The target is the coiled-coil protein SlyX from Clostridium.

Target sequence: MQVNINHNKTTNGFAERTITVDMYEFNEISLSLEDRLQTLEIRLEDYKNSNFEKLKELIPKTEARIERLKKIIETLKN

Starting nanobody (VHH), numbered sequentially along the chain: QVQLVETGGGLVQAGGSLRLSCAASGNNISTYALGWYRQAPGKQRELVAAIYRSGVIAYADSVQGRFTISRDNAKNAVYLQMNSLTPEDTAVYFCNAERSKSGGGGKGQNYWGQGTQVTVSS

In silico complex, binder last:
């Protein structure tokens, strides 16, 4: 795995990163992202169904994290 | 079908500690949201502590920092460690197991124990 940081290009205030991976490294990353998505989806369900109203405040942030992660996973499949 | 049996209640002096246990049978608790509720005489039953399927834990503000919920999936049990008890903690404590129906929108599963009395004296 090779990592390059382009200090001359930023997105949301952070320097851009390029990674170069072999197929094994690519598969490990892809599987880890799918596991993370499953974890976030279960957590969202817990928040939605909770009888503690304070946990419902976490729903919008959790939904946004899920949507971003889905877009990343979709890009990796193409 | 889940059956829940609470133990560990009793009489304790203010400032003391108790540990409640809830033994589950009939199904594996790992897929349920688990909670402890309490009901004092003349009051509505209130959610005190919960541990969710994802491992998220939450407490009512009145017990935060004093009570600890935990789960042991191998023993099919959930616990409530209660420290720094005050007379205001006096109540019947109920174990609860809850699971939403897969596919959303339908009736969930909701199981209760019979409760255990906790009495905190001055």

All complex structures here are predictions, and each effect on binding is computed from them rather than measured.

## Candidate 1

S54N, A58L and Y59K, all in CDR2, give a far poorer predicted binder. In the parent sequence, binder S54 lies against target I42 and R43 and hydrogen-bonds to D46. Binder A58 rests on target F52 and L55, and the backbone of binder Y59 bonds to target K54. The candidate has no reliable docking geometry, so its own contacts are unknown.

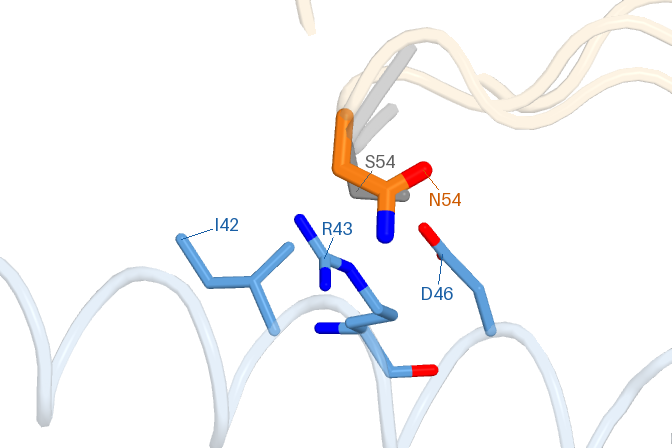
S54N overlaid on the parent pose, with the old side chain gray, the new one orange and target I42, R43 and D46 blue. Each close-up shows one of several predicted models, with close polar atoms joined by dashes; the discussion ignores those that don't recur across predictions.

## Candidate 2

With Y52V, R53L and S54K, the nanobody is a much poorer predicted binder. Binder Y52 in CDR2 normally covers target D46, S50 and L55 and hydrogen-bonds to S50, while binder R53 leans on target I42. Valine lacks both the ring and the hydroxyl, but no dependable complex emerges to show which swap matters.

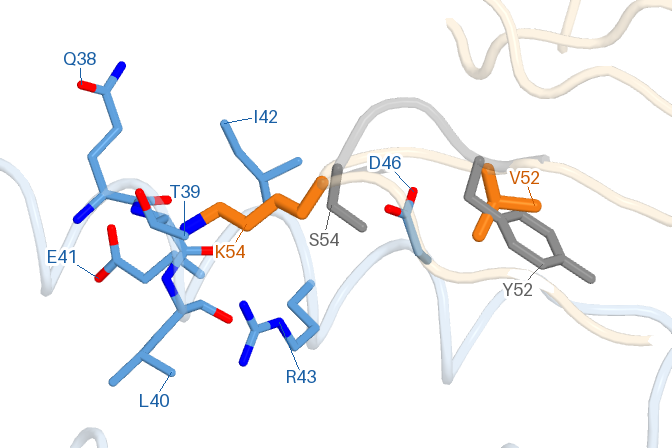
Y52V and S54K placed on the parent pose, beside target Q38 through R43 and D46.

## Candidate 3

Y52F and R53K make a far poorer predicted binder. Both swaps are conservative, keeping the ring and the positive charge, yet the nanobody's placement becomes uncertain. Losing the hydroxyl that bonds to target S50 may contribute, as may replacing the arginine against target I42.

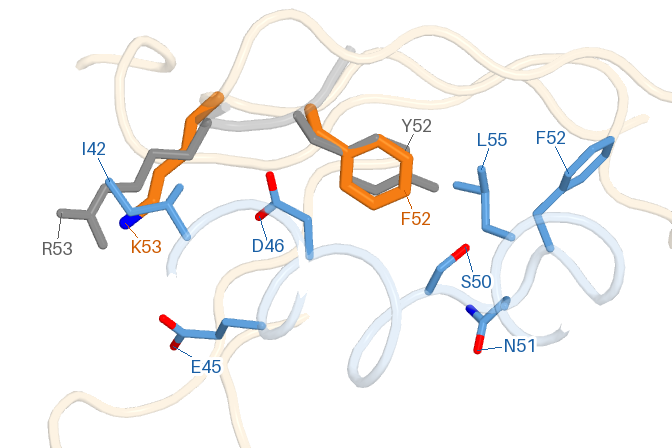
Y52F and R53K near target I42, D46, S50 and L55.

## Candidate 4

The combination R53Y, A58S and Y59F is a much poorer predicted binder. Serine brings a polar group where binder A58 meets hydrophobic target F52 and L55, and tyrosine replaces the arginine on target I42. Either could be costly, though the model offers no trustworthy arrangement to check.

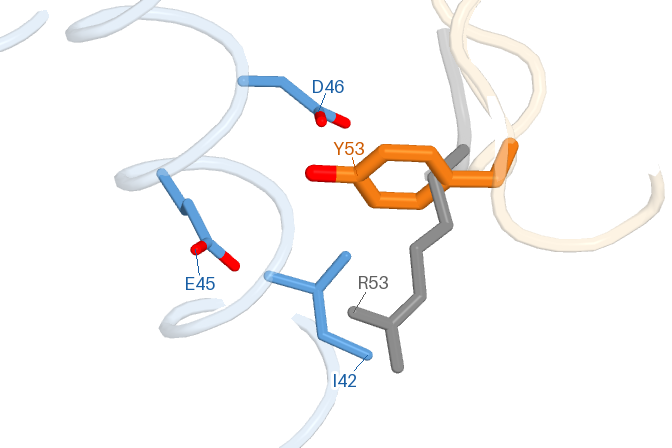
R53Y superimposed on the parent pose, with target I42, E45 and D46.

## Candidate 5

Swapping in R53F, Y59D and S100G yields a far poorer predicted binder. In the parent, these positions touch target I42, K54 and N49 respectively, the last through a hydrogen bond from CDR3. Glycine may loosen that loop, but the docking is too uncertain to tell. The starting nanobody remains the parent sequence.

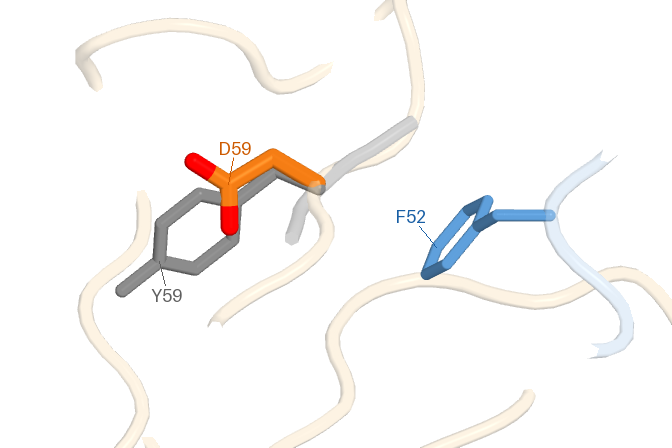
Y59D overlaid on the parent pose, with target F52.

## Candidate 6

Y52D, S54L and S100P produce a better predicted binder. The pose shifts. Binder D52 lies against target Y47 and hydrogen-bonds to it, replacing the tyrosine's contacts with target D46, S50 and L55. Binder L54 gives up serine's bonds to target D46 and rests on R43, whose long aliphatic stem suits leucine. Binder P100 sits against target N49 without the earlier hydrogen bond.

Elsewhere, binder A33 and Y37 gain contact with target F52, and binder L47 with target K54. Binder Y37 and L47 release target N51, and binder R53 leaves target I42. Better burial of the target's F52 ring may explain the gain, though no single swap can take the credit. All three enter the parent sequence.

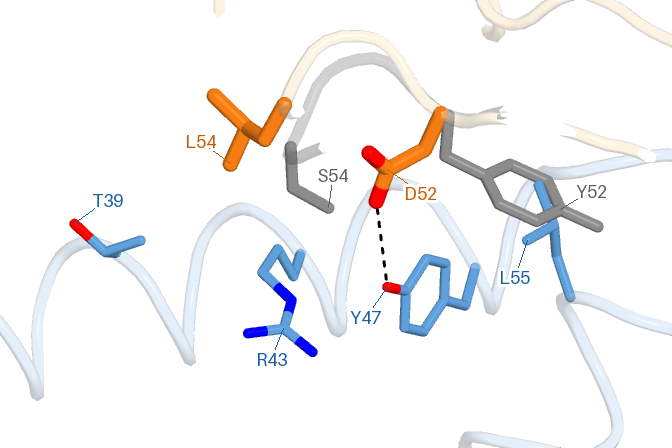
Y52D and S54L, with the old binder laid onto the new pose near target T39, R43, Y47 and L55.

## Candidate 7

D52Y, N96S and K101N leave a much poorer predicted binder. Restoring tyrosine removes the aspartate that bonds to target Y47. In the parent's CDR3, N96 touches target F52 and the K101 backbone bonds to target N49. The candidate cannot be placed reliably, so the fate of these contacts is unclear.

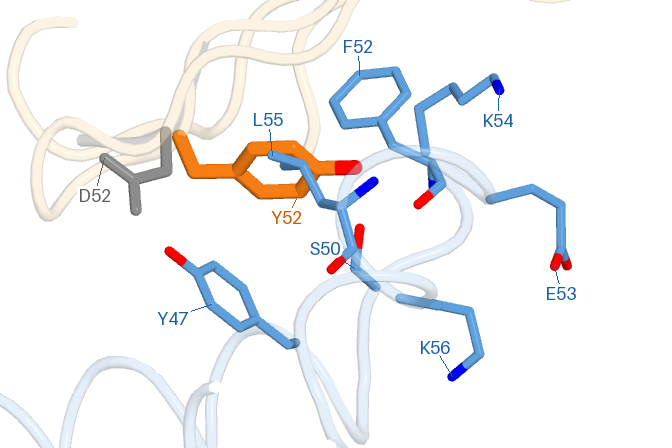
D52Y placed on the parent pose, among target residues including Y47, S50, F52 and L55.

## Candidate 8

The candidate carrying G35D, L54T and Y59P is a far poorer predicted binder. No convincing complex forms in the model. Binder G35 in CDR1 grazes target F52, so aspartate might force a charge against that ring. Threonine also offers target R43 less nonpolar surface, and proline could distort the backbone near target K54.

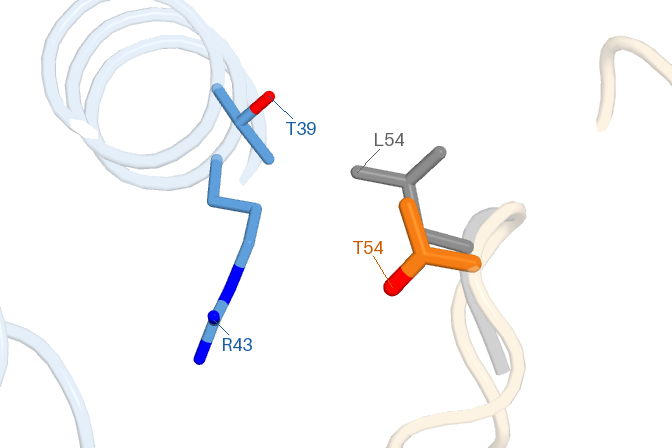
L54T superimposed on the parent pose, beside target T39 and R43.

## Candidate 9

R53P with V56F is a poorer predicted binder. The nanobody docks differently. Binder R53's salt bridge to target D46 disappears, and the proline meets target F52 instead. Binder F56 covers target D46, Y47 and L55, whereas valine touched R43. The broader aromatic contact apparently does not repay the loss of the parent's arrangement.

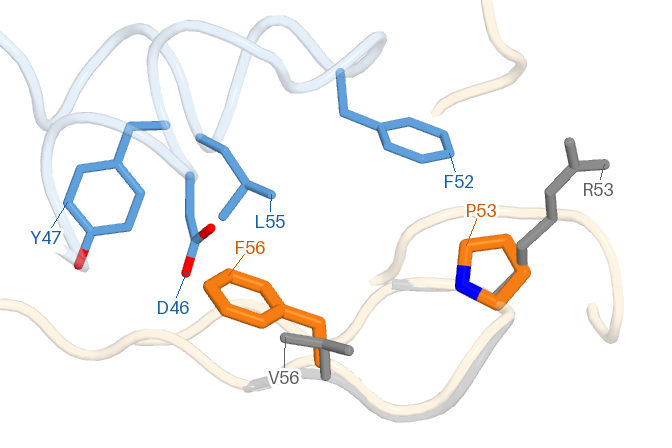
V56F and R53P, with the old binder laid onto the new pose near target D46, Y47, F52 and L55.

## Candidate 10

L54F and Y59L make a better predicted binder. Where binder L54 reached only target R43, phenylalanine spans T39, I42 and R43, a turn of helix with nonpolar surface suited to a flat ring. Binder D52 also gains a salt bridge to target R43. Binder position 59 only brushes target K54 before and after, so L54F is the likelier cause, although it is not tested alone. Both swaps carry forward into the parent sequence.

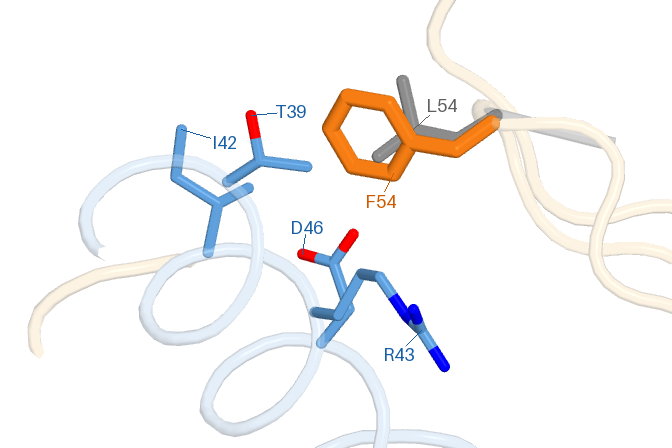
L54F with target T39, I42, R43 and D46.

## Candidate 11

After F54S, P100T and N110D, the candidate is a comparable predicted binder. Serine keeps only a faint contact with target R43, and binder R53 loses its salt bridge to target D46. Meanwhile, binder position 100 moves from target N49 to D46. Binder K101 shifts its backbone bond the same way, rests on target N49 and gains a salt bridge to target E45. Binder position 110 stays marginal to target N51.

The CDR3 gains plausibly offset the CDR2 losses. The parent sequence is kept.

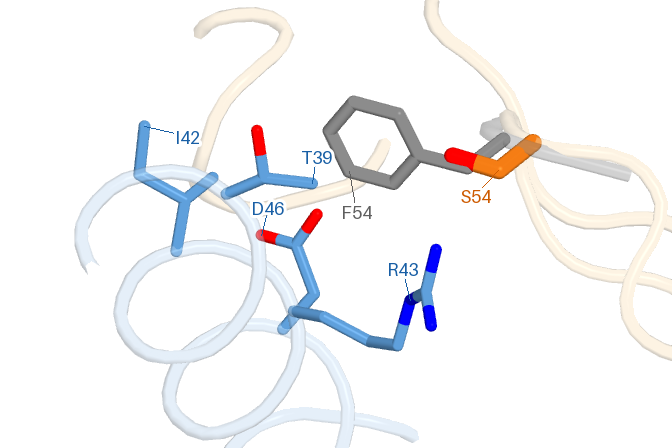
F54S beside target T39, I42, R43 and D46.

## Candidate 12

A33M and D52L result in a much poorer predicted binder. With the docking unresolved, two explanations remain open. Methionine may be too large where binder A33 in CDR1 meets target F52, and leucine cannot reproduce aspartate's polar bonds to target R43 and Y47.

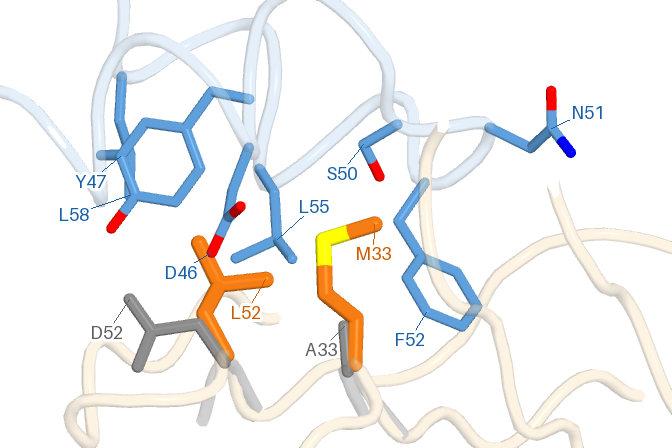
D52L and A33M overlaid on the parent pose, near target D46, Y47, F52 and L55.

## Candidate 13

The CDR3 swaps E98N and P100S give a poorer predicted binder. Binder E98 lies along the target loop of S50, N51 and F52, hydrogen-bonding to S50 and the N51 backbone. The shorter, neutral asparagine retains only the F52 contact. Binder S100 still touches target N49, but binder K101 loses its backbone bond there. The missing hydrogen bonds probably account for the decline.

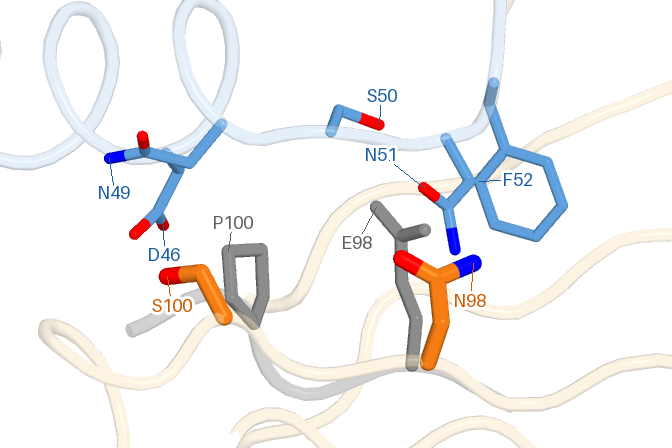
E98N and P100S with target D46 and N49 through F52.

## Candidate 14

With A50S and R53N, the design is a far poorer predicted binder. Serine adds polarity where binder A50 nestles against target F52 and L55, and asparagine lacks the charge for binder R53's salt bridge to target D46. Both are plausible costs, but no credible pose confirms either.

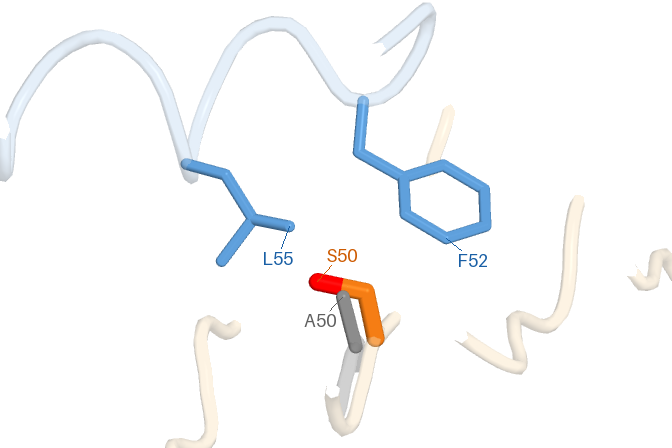
A50S next to target F52 and L55.

## Candidate 15

V56W paired with E98N is a much poorer predicted binder. Binder V56 skims target R43, Y47, L55 and L58, while tryptophan settles on R43 alone. Binder N98 touches target N51 and F52 without glutamate's hydrogen bonds. This second decline involving E98N suggests those bonds matter, though tryptophan's bulk may add to it.

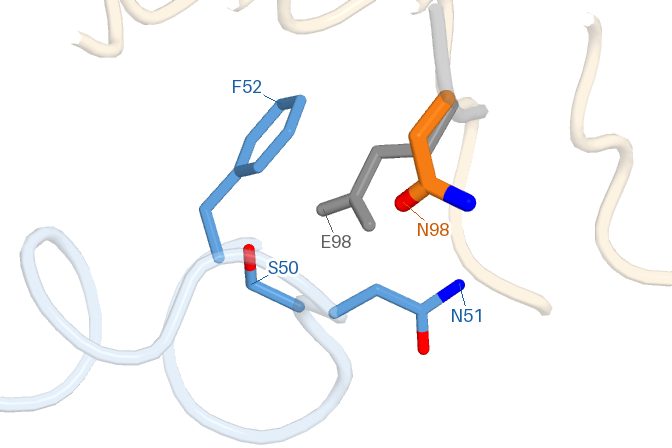
E98N beside target S50, N51 and F52.

## Candidate 16

L34I and G103Y leave an essentially equivalent predicted binder. Either side chain at binder position 34 only grazes target F52. Binder G103 is marginal to target E45, and tyrosine finds no lasting partner. Binder K101 loses its backbone bond to target N49, suggesting that this bond is dispensable. Neither swap is kept.

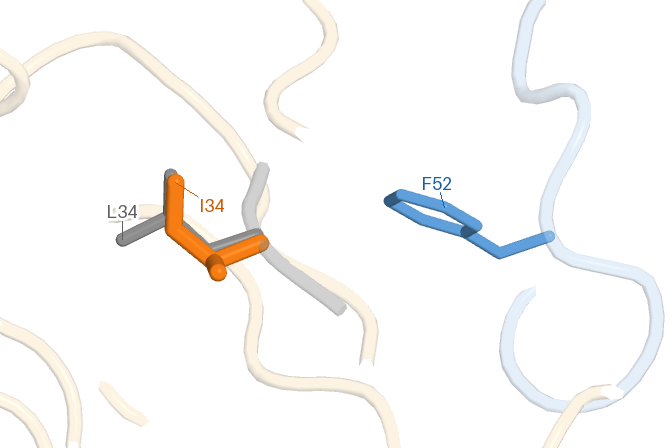
L34I with target F52.

## Candidate 17

Introducing D52T, N96R and G103S makes a far poorer predicted binder. Binder T52 touches target L55 in place of aspartate's bonds to R43 and Y47. Binder R96 reaches target N51 as well as F52, while binder S103 has no stable contact.

New hydrogen bonds join binder E98 and S102 to target N51 and D46 respectively, but binder A50 leaves target L55, and binder P100 and K101 lose their hold on target N49. The gains seem unable to replace the lost aspartate and packing.

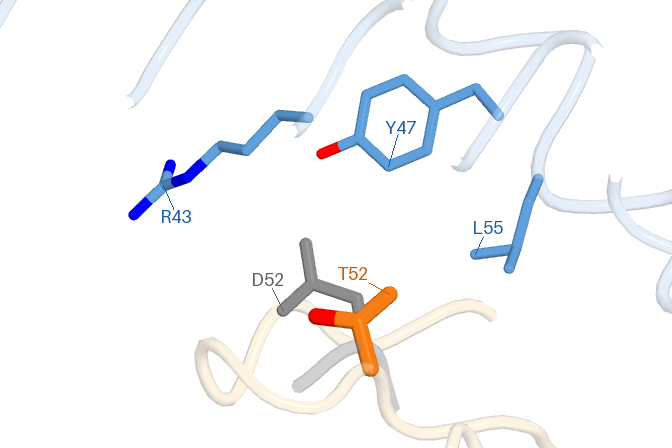
D52T among target R43, Y47 and L55.

## Candidate 18

F54W, E98Q and P100I add up to a much poorer predicted binder. Tryptophan keeps phenylalanine's contacts and adds target D46, but binder D52 loses its salt bridge to target R43. Binder Q98 still bonds to the target N51 backbone while losing S50. Binder I100 stays on target N49, although binder K101's bond there breaks. Extra ring surface appears a weak substitute for these polar links.

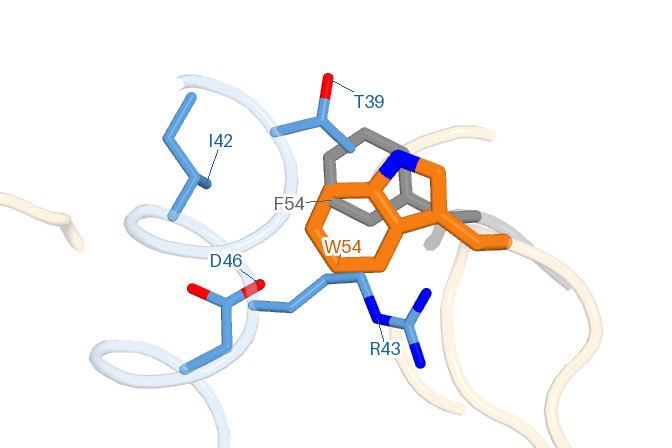
F54W with target T39, I42, R43 and D46.

## Candidate 19

D52N and F54S yield a far poorer predicted binder. The swaps remove both the charge and the ring that engage target R43, and the nanobody finds no well-defined position. Because F54S is tolerated in candidate 11, suspicion falls on D52N, although that earlier candidate may have been rescued by its CDR3 swaps.

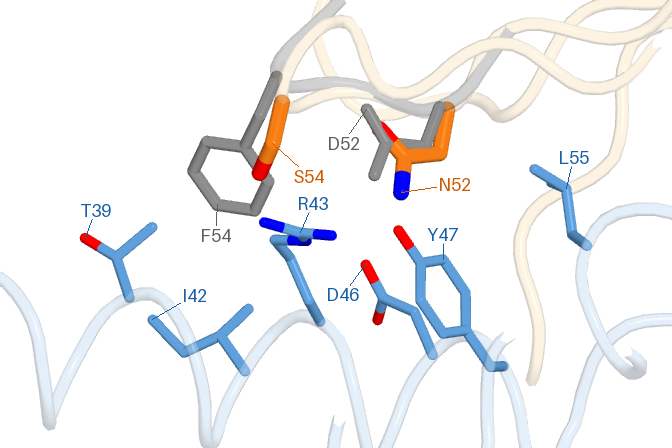
D52N and F54S placed on the parent pose, near target T39, I42, R43 and Y47.

## Final sequence

Candidate 10 is the best overall, differing from the start by Y52D, S54F, Y59L and S100P. It is a far better predicted binder than the starting nanobody, with moderate confidence in the modelled interface.

Final nanobody: QVQLVETGGGLVQAGGSLRLSCAASGNNISTYALGWYRQAPGKQRELVAAIDRFGVIALADSVQGRFTISRDNAKNAVYLQMNSLTPEDTAVYFCNAERPKSGGGGKGQNYWGQGTQVTVSS

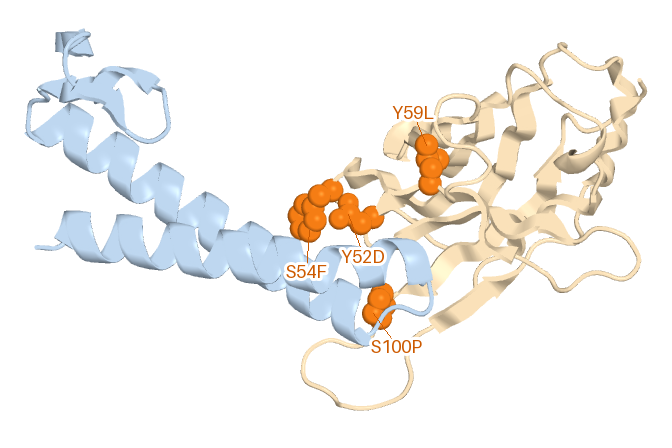
The final complex, with the target pale blue, the binder pale orange and side chains that differ from the start as orange spheres.

## What this target wants from a binder

Along the target helix, the predictions favor complementary charges beside a nonpolar ring. Binder D52 pairs with target R43 and Y47, and every candidate that replaces this aspartate fares much worse, always with other swaps present. Binder R53 pairs with target D46, and binder F54 covers target T39, I42 and R43. These last two interactions appear replaceable when CDR3 gains contacts at target E45 and D46.

At the target loop, the predictions favor enclosing F52 with binder A33, Y37, L47, A50 and N96, keeping positions 33 and 50 small and nonpolar. Glutamate at binder position 98 has the reach and hydrogen-bond acceptors for target S50 and the N51 backbone. Binder P100 on target N49 and the salt bridge from binder D61 to target K54 flank this patch.

The predictions argue against neutralizing binder D52 or E98, adding bulk or polarity at the small residues around target F52, and placing large aromatics at binder position 56. Each preference is inferred from combined swaps, and a broader contact does not by itself make a better predicted binder.